The binder covers a surface built mostly from one long target helix, whose greasy face is broken by asparagine and basic side chains. A neighbouring loop and the start of the next helix form a second wall. The target is a PD-(D/E)XK nuclease domain-containing protein from Lachnospiraceae; the binder is a 68-residue hairpin of two helices.

Every structure and every verdict on binding here is computed, not measured in a laboratory.

Target sequence: MENGRFLLKIPNEEVKLIFRKTVVEWFHAKVATVDRSELFRAMWEGNAQKATVILSDLLFNTISYHDYKEDFYHAFIAGVFTGAGYYVESNREHGTGRTDIVVRDRSSRRVMIIEAKRANAPDLLEAGCRDAVRQIDDRRYAAEFVKGYRSVICYGIAFYNKECLVMKFGTAEN
Starting binder: MSLEELIEAYRKASKEALRLIKEMQEEMKKGNLSPDEFFEYVAKVLKLFEEEKELEEEIEEALEELEQ

The two are predicted to dock like this:
């Protein structure tokens, strides 16, 4: 009985991992020909407004219209940072509430934490960002990195279709 | 469905998802995967994962009944 569960779950978890990597790789390939340096500069500098403009343009030009799930947008963000000299870790939660993306720049000893949310309508993007930022704060995602890094910057990003809104942690008016 | 039938349905969904993912990877290597084709693959795989999630719940329920 217990061995039967392992025989089912372990192979399927490997399939899900391969899928996530494949999707991330496809997004990376689509964005690799675009100079992303201005986006990265904006996000490391805390310029959420500029990040919103650049990331929205990249998203609009990369995907087709569809009712995407939150995991899809999560993979898009991971793909944008992949291959740019960062270590990208995708935390996918099953029952614990942690769904953040961690981007590590080891050479500069800085880390970026991103929580992605899917909004049900374009006028709900701001609310989605506030929920994402609140989750980062409530769950204290940044706390584990304070000791090992010179800086930690956190973002909530909300998506609707081919649009997004980026909000920096600490700019939310609670 | 019996526990055996649920397990077999789960295995079949997992194998089909893997088959689609490998096909995606092959098309990506060839440079032939358009955004629309990519989306079609993603939708199919995610539907299979949703079916797997439903089957997992049924399997857990069946296992709990056996443990009672």
């Amino acid at each position: 009985m217990e061995n039967g569960r392992f025989l089912l779950k372990i192979p399927n978890e490997e399939v899900k991992l391969i899928f996530r990597k494949t999707v991330v790789e496809w997004f990376h390939a689509k964005v690799a020909t675009v100079d992303r340096s201005e986006l990265f500069r904006a996000m490391w500098e805390g310029n959420a407004q500029k990040a919103t403009v650049i990331l929205s343009d990249l998203l609009f030009n990369t995907i087709s219209y569809h009712d995407y799930k939150e995991d899809f947008y999560h993979a898009f963000i991971a793909g944008v940072f992949t291959g740019a000299g960062y270590y990208v870790e995708s935390n996918r939660e099953h029952g614990t509430g942690r769904t953040d993306i961690v981007v590590r720049d080891r050479s500069s000893r800085r880390v970026m934490i991103i929580e992605a949310k899917r909004a049900n309508a374009p006028d709900l993007l701001e609310a989605g960002c506030r929920d994402a930022v609140r989750q980062i704060d409530d769950r204290r995602y940044a706390a584990e990195f304070v000791k090992g890094y010179r800086s930690v910057i956190c973002y909530g990003i909300a998506f609707y279709n081919k649009e997004c809104l980026v909000m920096k942690f600490g700019t939310a008016e609670n | 469905m019996s526990l055996e039938e649920l397990i077999e349905a789960y295995r079949k969904a997992s194998k089909e998802a893997l088959r689609l993912i490998k096909e995606m990877q092959e098309e990506m290597k060839k440079g032939n995967l358009s955004p629309d084709e990519f989306f079609e693959y993603v939708a199919k795989v995610l539907k299979l994962f949703e079916e797997e999630k439903e089957l997992e719940e049924e399997i857990e329920e069946a296992l709990e009944e056996l443990e009672q």

On the target, Leu8, Val15, Ile18, Phe19, Thr22 and Trp26 line the long helix, with Arg5, Lys9, Asn12 and Lys16 among them. Ile63 to Lys69 form the loop, and Phe72 follows. Each round tests two swaps on the incumbent, the best design so far. Swaps are carried forward only when the pair is predicted to improve binding.

## Round 1: Ile21Val and Glu67Gln

This is the binder carrying Ile21Val and Glu67Gln, which is predicted to match the incumbent in binding the target. Residue 21, in the middle of the first helix, rests on the target's Ile18 and Phe19, and the smaller valine still does. Residue 67, near the end of the second helix, gives up a salt bridge to the target's Arg5, since glutamine has no charge. That bridge may add little. The starting design remains the incumbent.

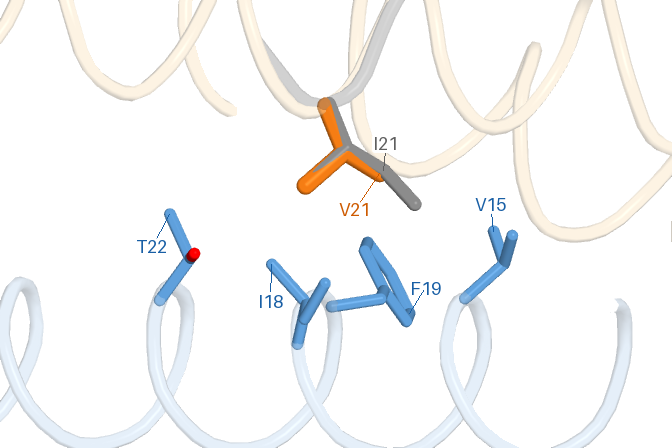
Ile21Val beside the target's Val15, Ile18, Phe19 and Thr22, with the old side chain gray, the new one orange and the target blue. These views use one predicted model apiece and draw its polar contacts as dashes; the discussion ignores those that don't recur across predictions.

## Round 2: Tyr10Phe and Ser14Leu

For Tyr10Phe and Ser14Leu, the model expects binding to hold. Both residues lie early in the first helix, where each hydrogen-bonds to the target's Asn12. Phe10 loses that bond but still covers Leu8 and Asn12. Leu14 trades its bond for contact with Pro11, Asn12 and Val15. Greasy contact probably offsets the lost polar bonds. Neither swap is kept.

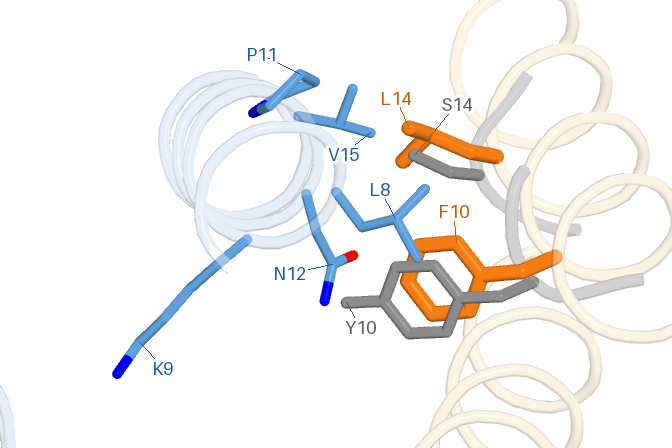
Tyr10Phe and Ser14Leu near the target's Leu8, Lys9, Pro11, Asn12 and Val15.

## Round 3: Arg11Gln and Pro35Ala

It would seem, from the prediction, that Arg11Gln and Pro35Ala leave affinity for the target where it was. Position 11, on the first helix, touches the target's Leu8 as arginine or as glutamine. Position 35, at the start of the second helix, lies against Trp26 as proline or as alanine. With both contacts preserved, an unchanged result is unsurprising. The incumbent stands.

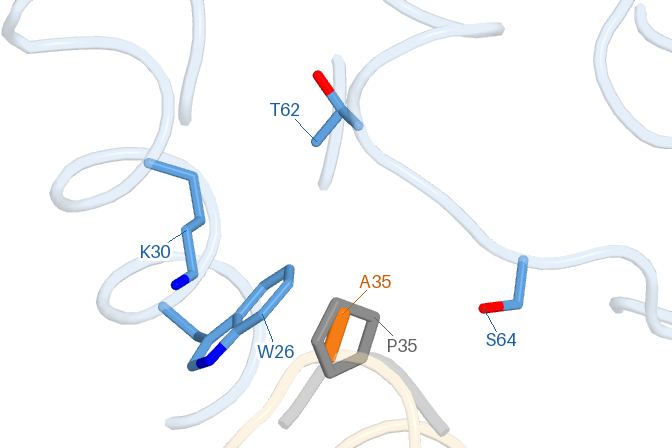
Pro35Ala near the target's Trp26, Lys30, Thr62 and Ser64.

## Round 4: Leu63Ile and Glu67Leu

With Leu63Ile and Glu67Leu in place, the binder is predicted to match the incumbent. Both positions are near the end of the second helix, over the start of the target chain. Ile63 keeps contact with the target's Met1 but not Arg5, and Leu67 cannot form the salt bridge that Glu67 makes with Arg5. As in the first round, losing that charge pair has no clear cost. Neither swap is adopted.

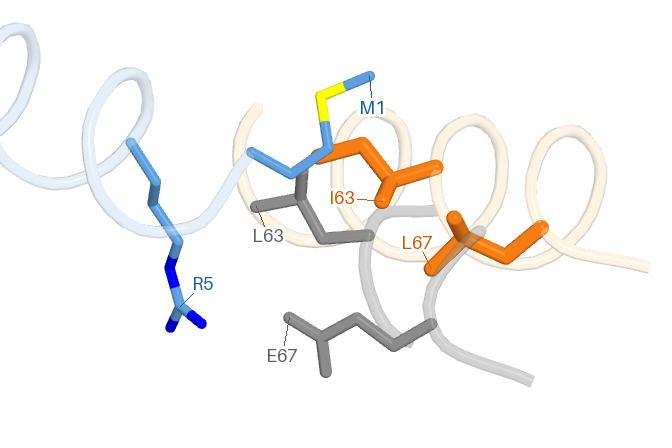
Leu63Ile and Glu67Leu near the target's Met1 and Arg5.

## Round 5: Leu18Phe and Leu66Ser

For Leu18Phe and Leu66Ser, the model expects binding to hold. Residue 18, midway along the first helix, touches the target's Val15, and the larger phenylalanine does the same. Residue 66, near the binder's end, leaves Met1 when it becomes serine, which is small and polar. That contact is probably too peripheral to matter much. The incumbent is unchanged.

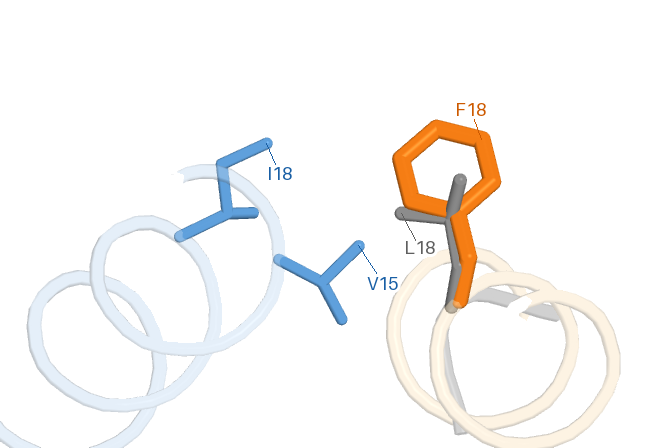
Leu18Phe near the target's Val15 and Ile18.

## Round 6: Phe39Tyr and Leu46Tyr

It would seem that Phe39Tyr and Leu46Tyr leave affinity for the target higher, as predicted. Both residues are on the second helix. Phe39 touches the target's His66 and Tyr68; Tyr39 instead meets Trp26, Ile63, Ser64, Tyr68 and Phe72, and its side chain hydrogen-bonds to the backbone of Thr62 and Ile63. Tyr46 keeps Leu46's contact with Phe19 and adds Lys69, to which the binder's Glu50 now forms a salt bridge. Tyrosine probably suits this mixed surface by pairing an aromatic ring with a polar hydroxyl. The two swaps are not separated, but both enter the new incumbent.

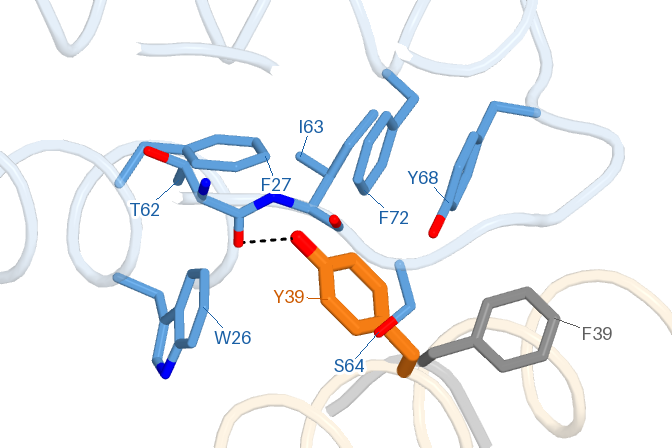
Phe39Tyr near the target's Trp26, Phe27, Thr62, Ile63, Ser64, Tyr68 and Phe72.

## Round 7: Leu18Ile and Phe38Tyr

Carrying Leu18Ile and Phe38Tyr, the binder is predicted to underperform the incumbent. Ile18 still touches the target's Val15. Phe38, early in the second helix, lies against Val23, Trp26 and Phe72; Tyr38 keeps the first two and loses the third. Its added hydroxyl may be poorly placed among such greasy neighbours, though the pair leaves blame unassigned. Both swaps are dropped.

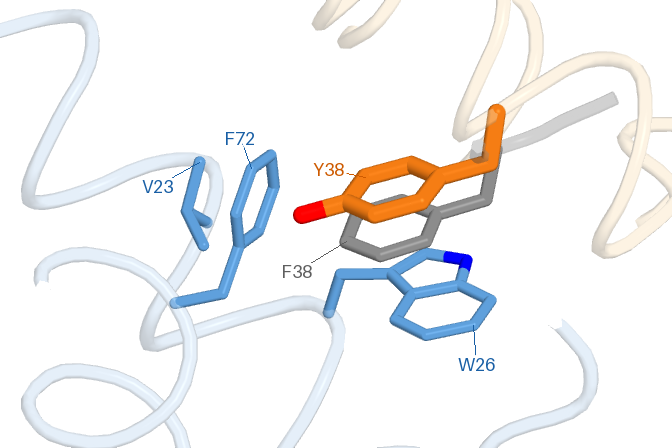
Phe38Tyr near the target's Val23, Trp26 and Phe72.

## Round 8: Glu56Gln and Leu63His

For Glu56Gln and Leu63His, the model expects binding to hold. On the second helix, Glu56 only grazes the target's Asn12, and Gln56 settles on nothing. Leu63 touches Arg5, while His63 makes no lasting contact. Both original contacts are modest, which probably explains why losing them changes little. The incumbent stays.

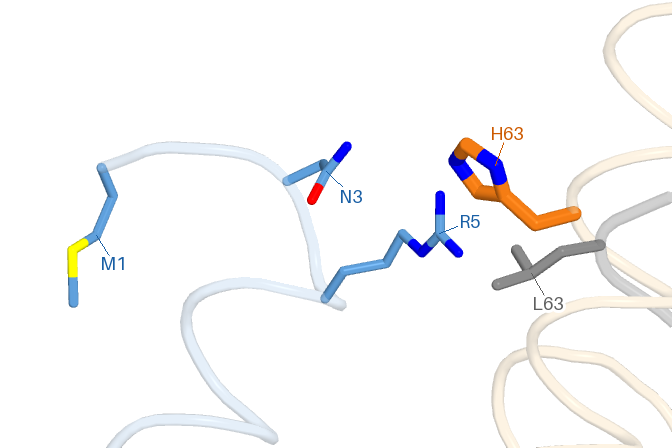
Leu63His near the target's Met1, Asn3 and Arg5.

## Round 9: Phe38Tyr and Tyr39Trp

It would seem that Phe38Tyr and Tyr39Trp leave affinity for the target lower, by the model's estimate. Tyr38 again keeps the target's Val23 and Trp26 but loses Phe72. Trp39 gives up the loop and its backbone hydrogen bonds, turning to Phe27, Phe72, Ala75, Phe76 and Gly79. Tryptophan's larger ring may not fit where tyrosine did, but Phe38Tyr could also contribute. Tyr39 and Phe38 both remain in the incumbent.

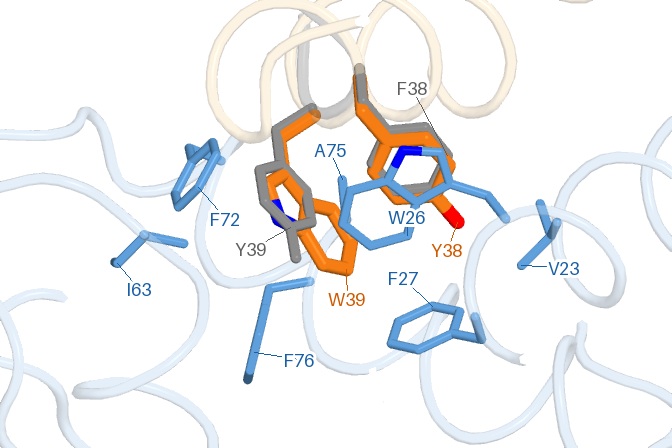
Phe38Tyr and Tyr39Trp, with the old binder laid onto the new pose, near the target's Val23, Trp26, Phe27, Ile63, Phe72, Ala75 and Phe76.

## Round 10: Pro35Glu and Glu52Lys

Fitted with Pro35Glu and Glu52Lys, the binder is predicted to match the incumbent. At the start of the second helix, Pro35 covers the target's Trp26; Glu35 instead hydrogen-bonds to Ser64, both side chain and backbone. Farther along, Lys52 keeps Glu52's hydrogen bond to Asn12, a neutral polar residue that can pair with either charge. New polar contacts probably balance what is lost. Neither swap is carried on.

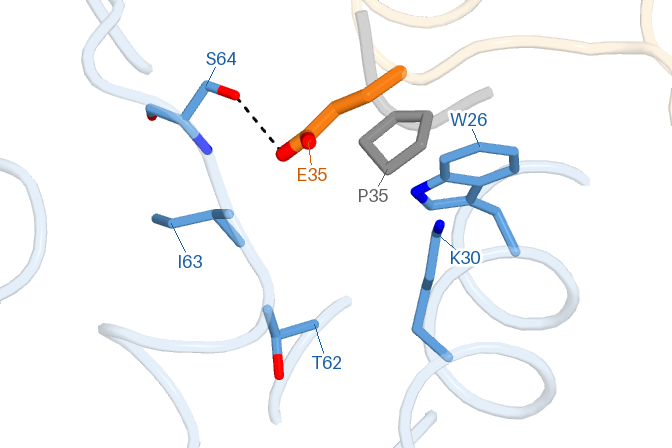
Pro35Glu near the target's Trp26, Lys30, Thr62, Ile63 and Ser64.

## Round 11: Ala17Tyr and Glu50Tyr

For Ala17Tyr and Glu50Tyr, the model expects binding to fall, and by a large margin. Ala17, on the first helix, only brushes the target's Val15, whereas Tyr17 covers Val15 and Lys16. On the second helix, Tyr50 replaces Glu50's salt bridge to Lys69 with a hydrogen bond and ring contact. The local gains do not explain the drop. Two added bulky rings may crowd the interface, but neither is tested alone. The incumbent is kept.

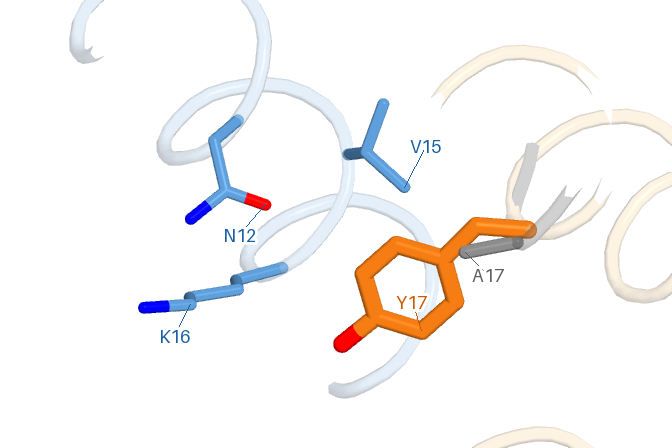
Ala17Tyr near the target's Asn12, Val15 and Lys16.

## Round 12: Glu60Ala and Leu63Gly

It would seem that Glu60Ala and Leu63Gly leave predicted affinity for the target where it was. Toward the end of the second helix, Glu60 forms a salt bridge with the target's Arg5, and Leu63 touches the same residue. Ala60 and Gly63 do neither. Glu67 still pairs with Arg5, which may soften the loss. The incumbent does not change.

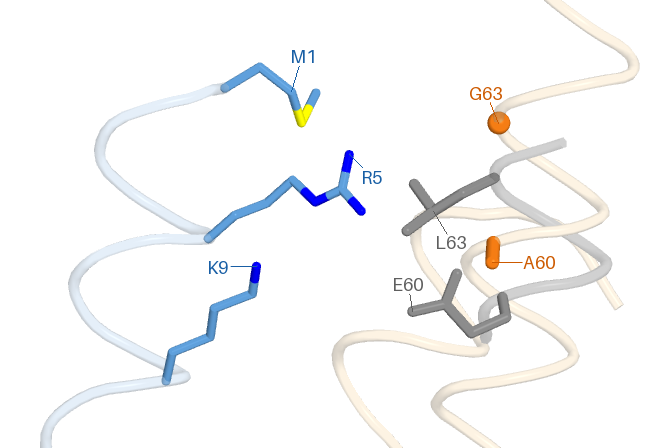
Glu60Ala and Leu63Gly near the target's Met1, Arg5 and Lys9.

## Round 13: Leu33Ile and Glu52Ile

Given Leu33Ile and Glu52Ile, the binder is predicted to match the incumbent. Residue 33, in the loop between the helices, has only marginal contact with the target's Trp26 either way. Ile52 cannot make Glu52's hydrogen bond to Asn12, but the binder's Glu56 picks one up, a plausible compensation. Both swaps are set aside.

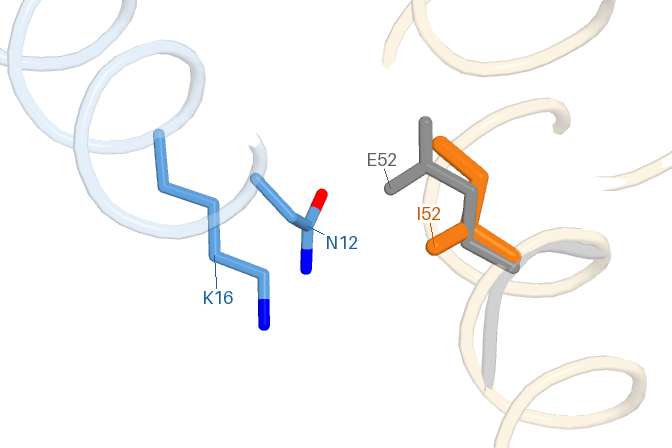
Glu52Ile near the target's Asn12 and Lys16.

## Round 14: Leu18Glu and Glu50Lys

For Leu18Glu and Glu50Lys, the model expects binding to hold. Glu18 still reaches the target's Val15. Lys50 cannot keep the salt bridge to Lys69, because both are positively charged, and it rests on Ser90 instead. The bridge therefore seems dispensable in this setting. The incumbent remains as it was.

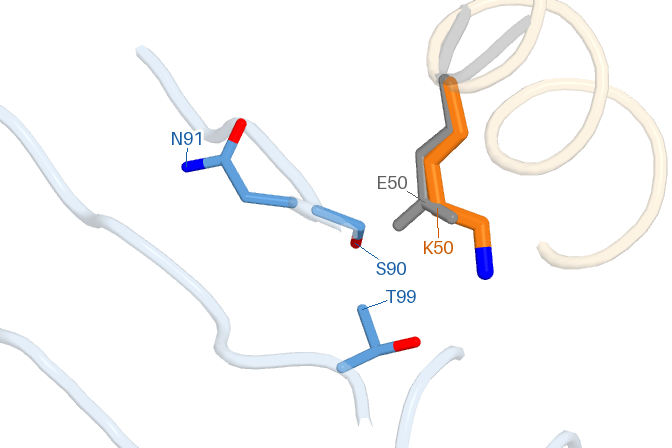
Glu50Lys, with the old binder laid onto the new pose, near the target's Ser90, Asn91 and Thr99.

## Round 15: Ile21Gly and Glu52Arg

It would seem that Ile21Gly and Glu52Arg leave predicted affinity for the target much lower. Gly21 has no side chain to cover the target's Ile18 and Phe19, and merely skims Thr22. Arg52 loses Asn12, and the whole binder shifts. Since lysine and isoleucine are tolerated at position 52, the missing greasy side chain at 21 is the likelier cause, though not a proven one. Neither swap survives.

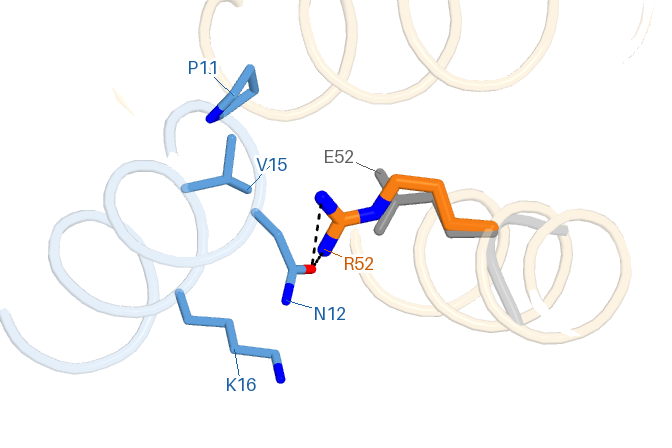
Glu52Arg, with the old binder laid onto the new pose, near the target's Pro11, Asn12, Val15 and Lys16.

## Round 16: Phe49Glu and Lys53Asp

Bearing Phe49Glu and Lys53Asp, the binder is predicted to outperform the incumbent. On the second helix, Phe49 covers the target's Val15, Lys16 and Phe19; Glu49 barely reaches the last two. Lys53 has no settled contact, while Asp53 forms a salt bridge with Lys16. Placing negative charge near this lysine probably helps, although the pair does not show how much each swap contributes. Both join the new incumbent.

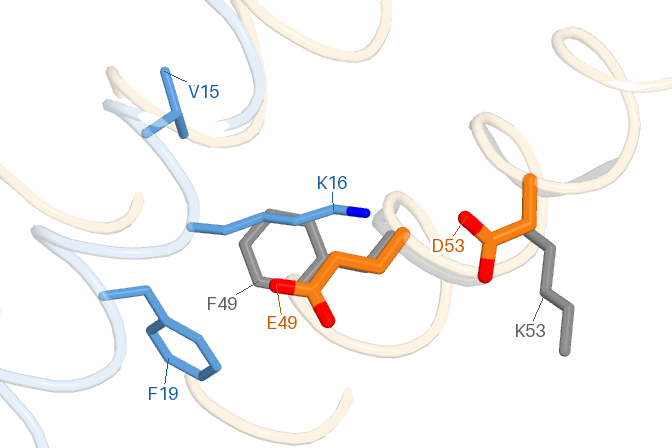
Phe49Glu and Lys53Asp near the target's Val15, Lys16 and Phe19.

## Round 17: Ala43Asp and Lys47Ala

For Ala43Asp and Lys47Ala, the model expects binding to fall. Ala43, on the second helix, has no steady contact, and Asp43 gains a hydrogen bond to the target's His66. Position 47 touches nothing before or after. The binder's Asp36 loses its hydrogen bond to Ser64, but the contacts do not clearly explain the result. The incumbent is retained.

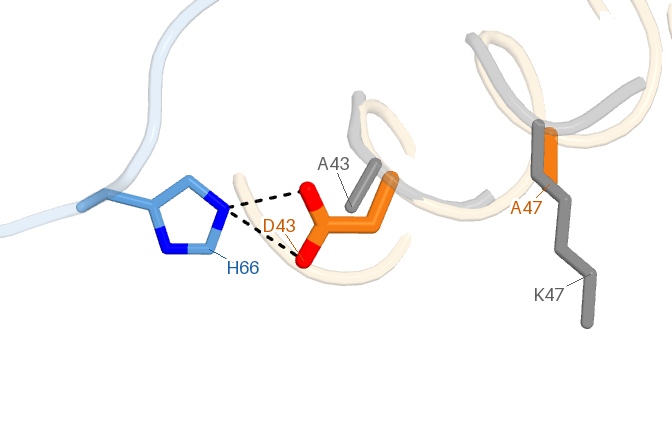
Ala43Asp and Lys47Ala near the target's His66.

## What this target wants

The overall best is the design from round 16, carrying Phe39Tyr, Leu46Tyr, Phe49Glu and Lys53Asp. It is predicted to bind far better than the starting binder.

Final binder: MSLEELIEAYRKASKEALRLIKEMQEEMKKGNLSPDEFYEYVAKVYKLEEEEDELEEEIEEALEELEQ

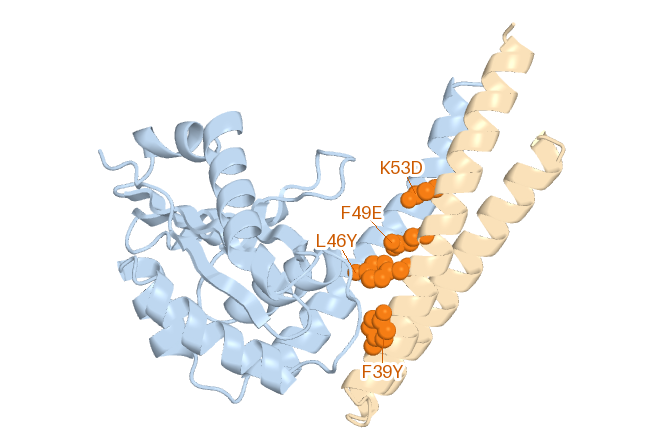
The whole final complex, with the target pale blue, the binder pale orange and the side chains that differ from the start as orange spheres.

The predictions favor a greasy core along the target's long helix. Position 21 should carry an aliphatic side chain against Ile18 and Phe19: valine is tolerated, while glycine appears in a round with a large loss. Position 38 is best left as phenylalanine, since tyrosine is present in two losing rounds, though never alone.

Around that core, the predictions favor tyrosines at 39 and 46, facing the loop, Phe19 and Lys69. Their benefit is shown only as a pair, and Tyr39's hydrogen bonds to the loop backbone are absent from the final model. Acidic residues at 49 and 53 suit the surroundings of Lys16, again as a pair.

Positions 10, 11, 14, 18, 35 and 52 accept several kinds of side chain, with arginine at 52 left in doubt. So do 60, 63, 66 and 67 near the binder's end, where even lost salt bridges cost little. What to avoid is bulk at 17 and 50 together, tryptophan at 39, and the Ala43Asp and Lys47Ala pair. A new local contact does not guarantee a better predicted binder.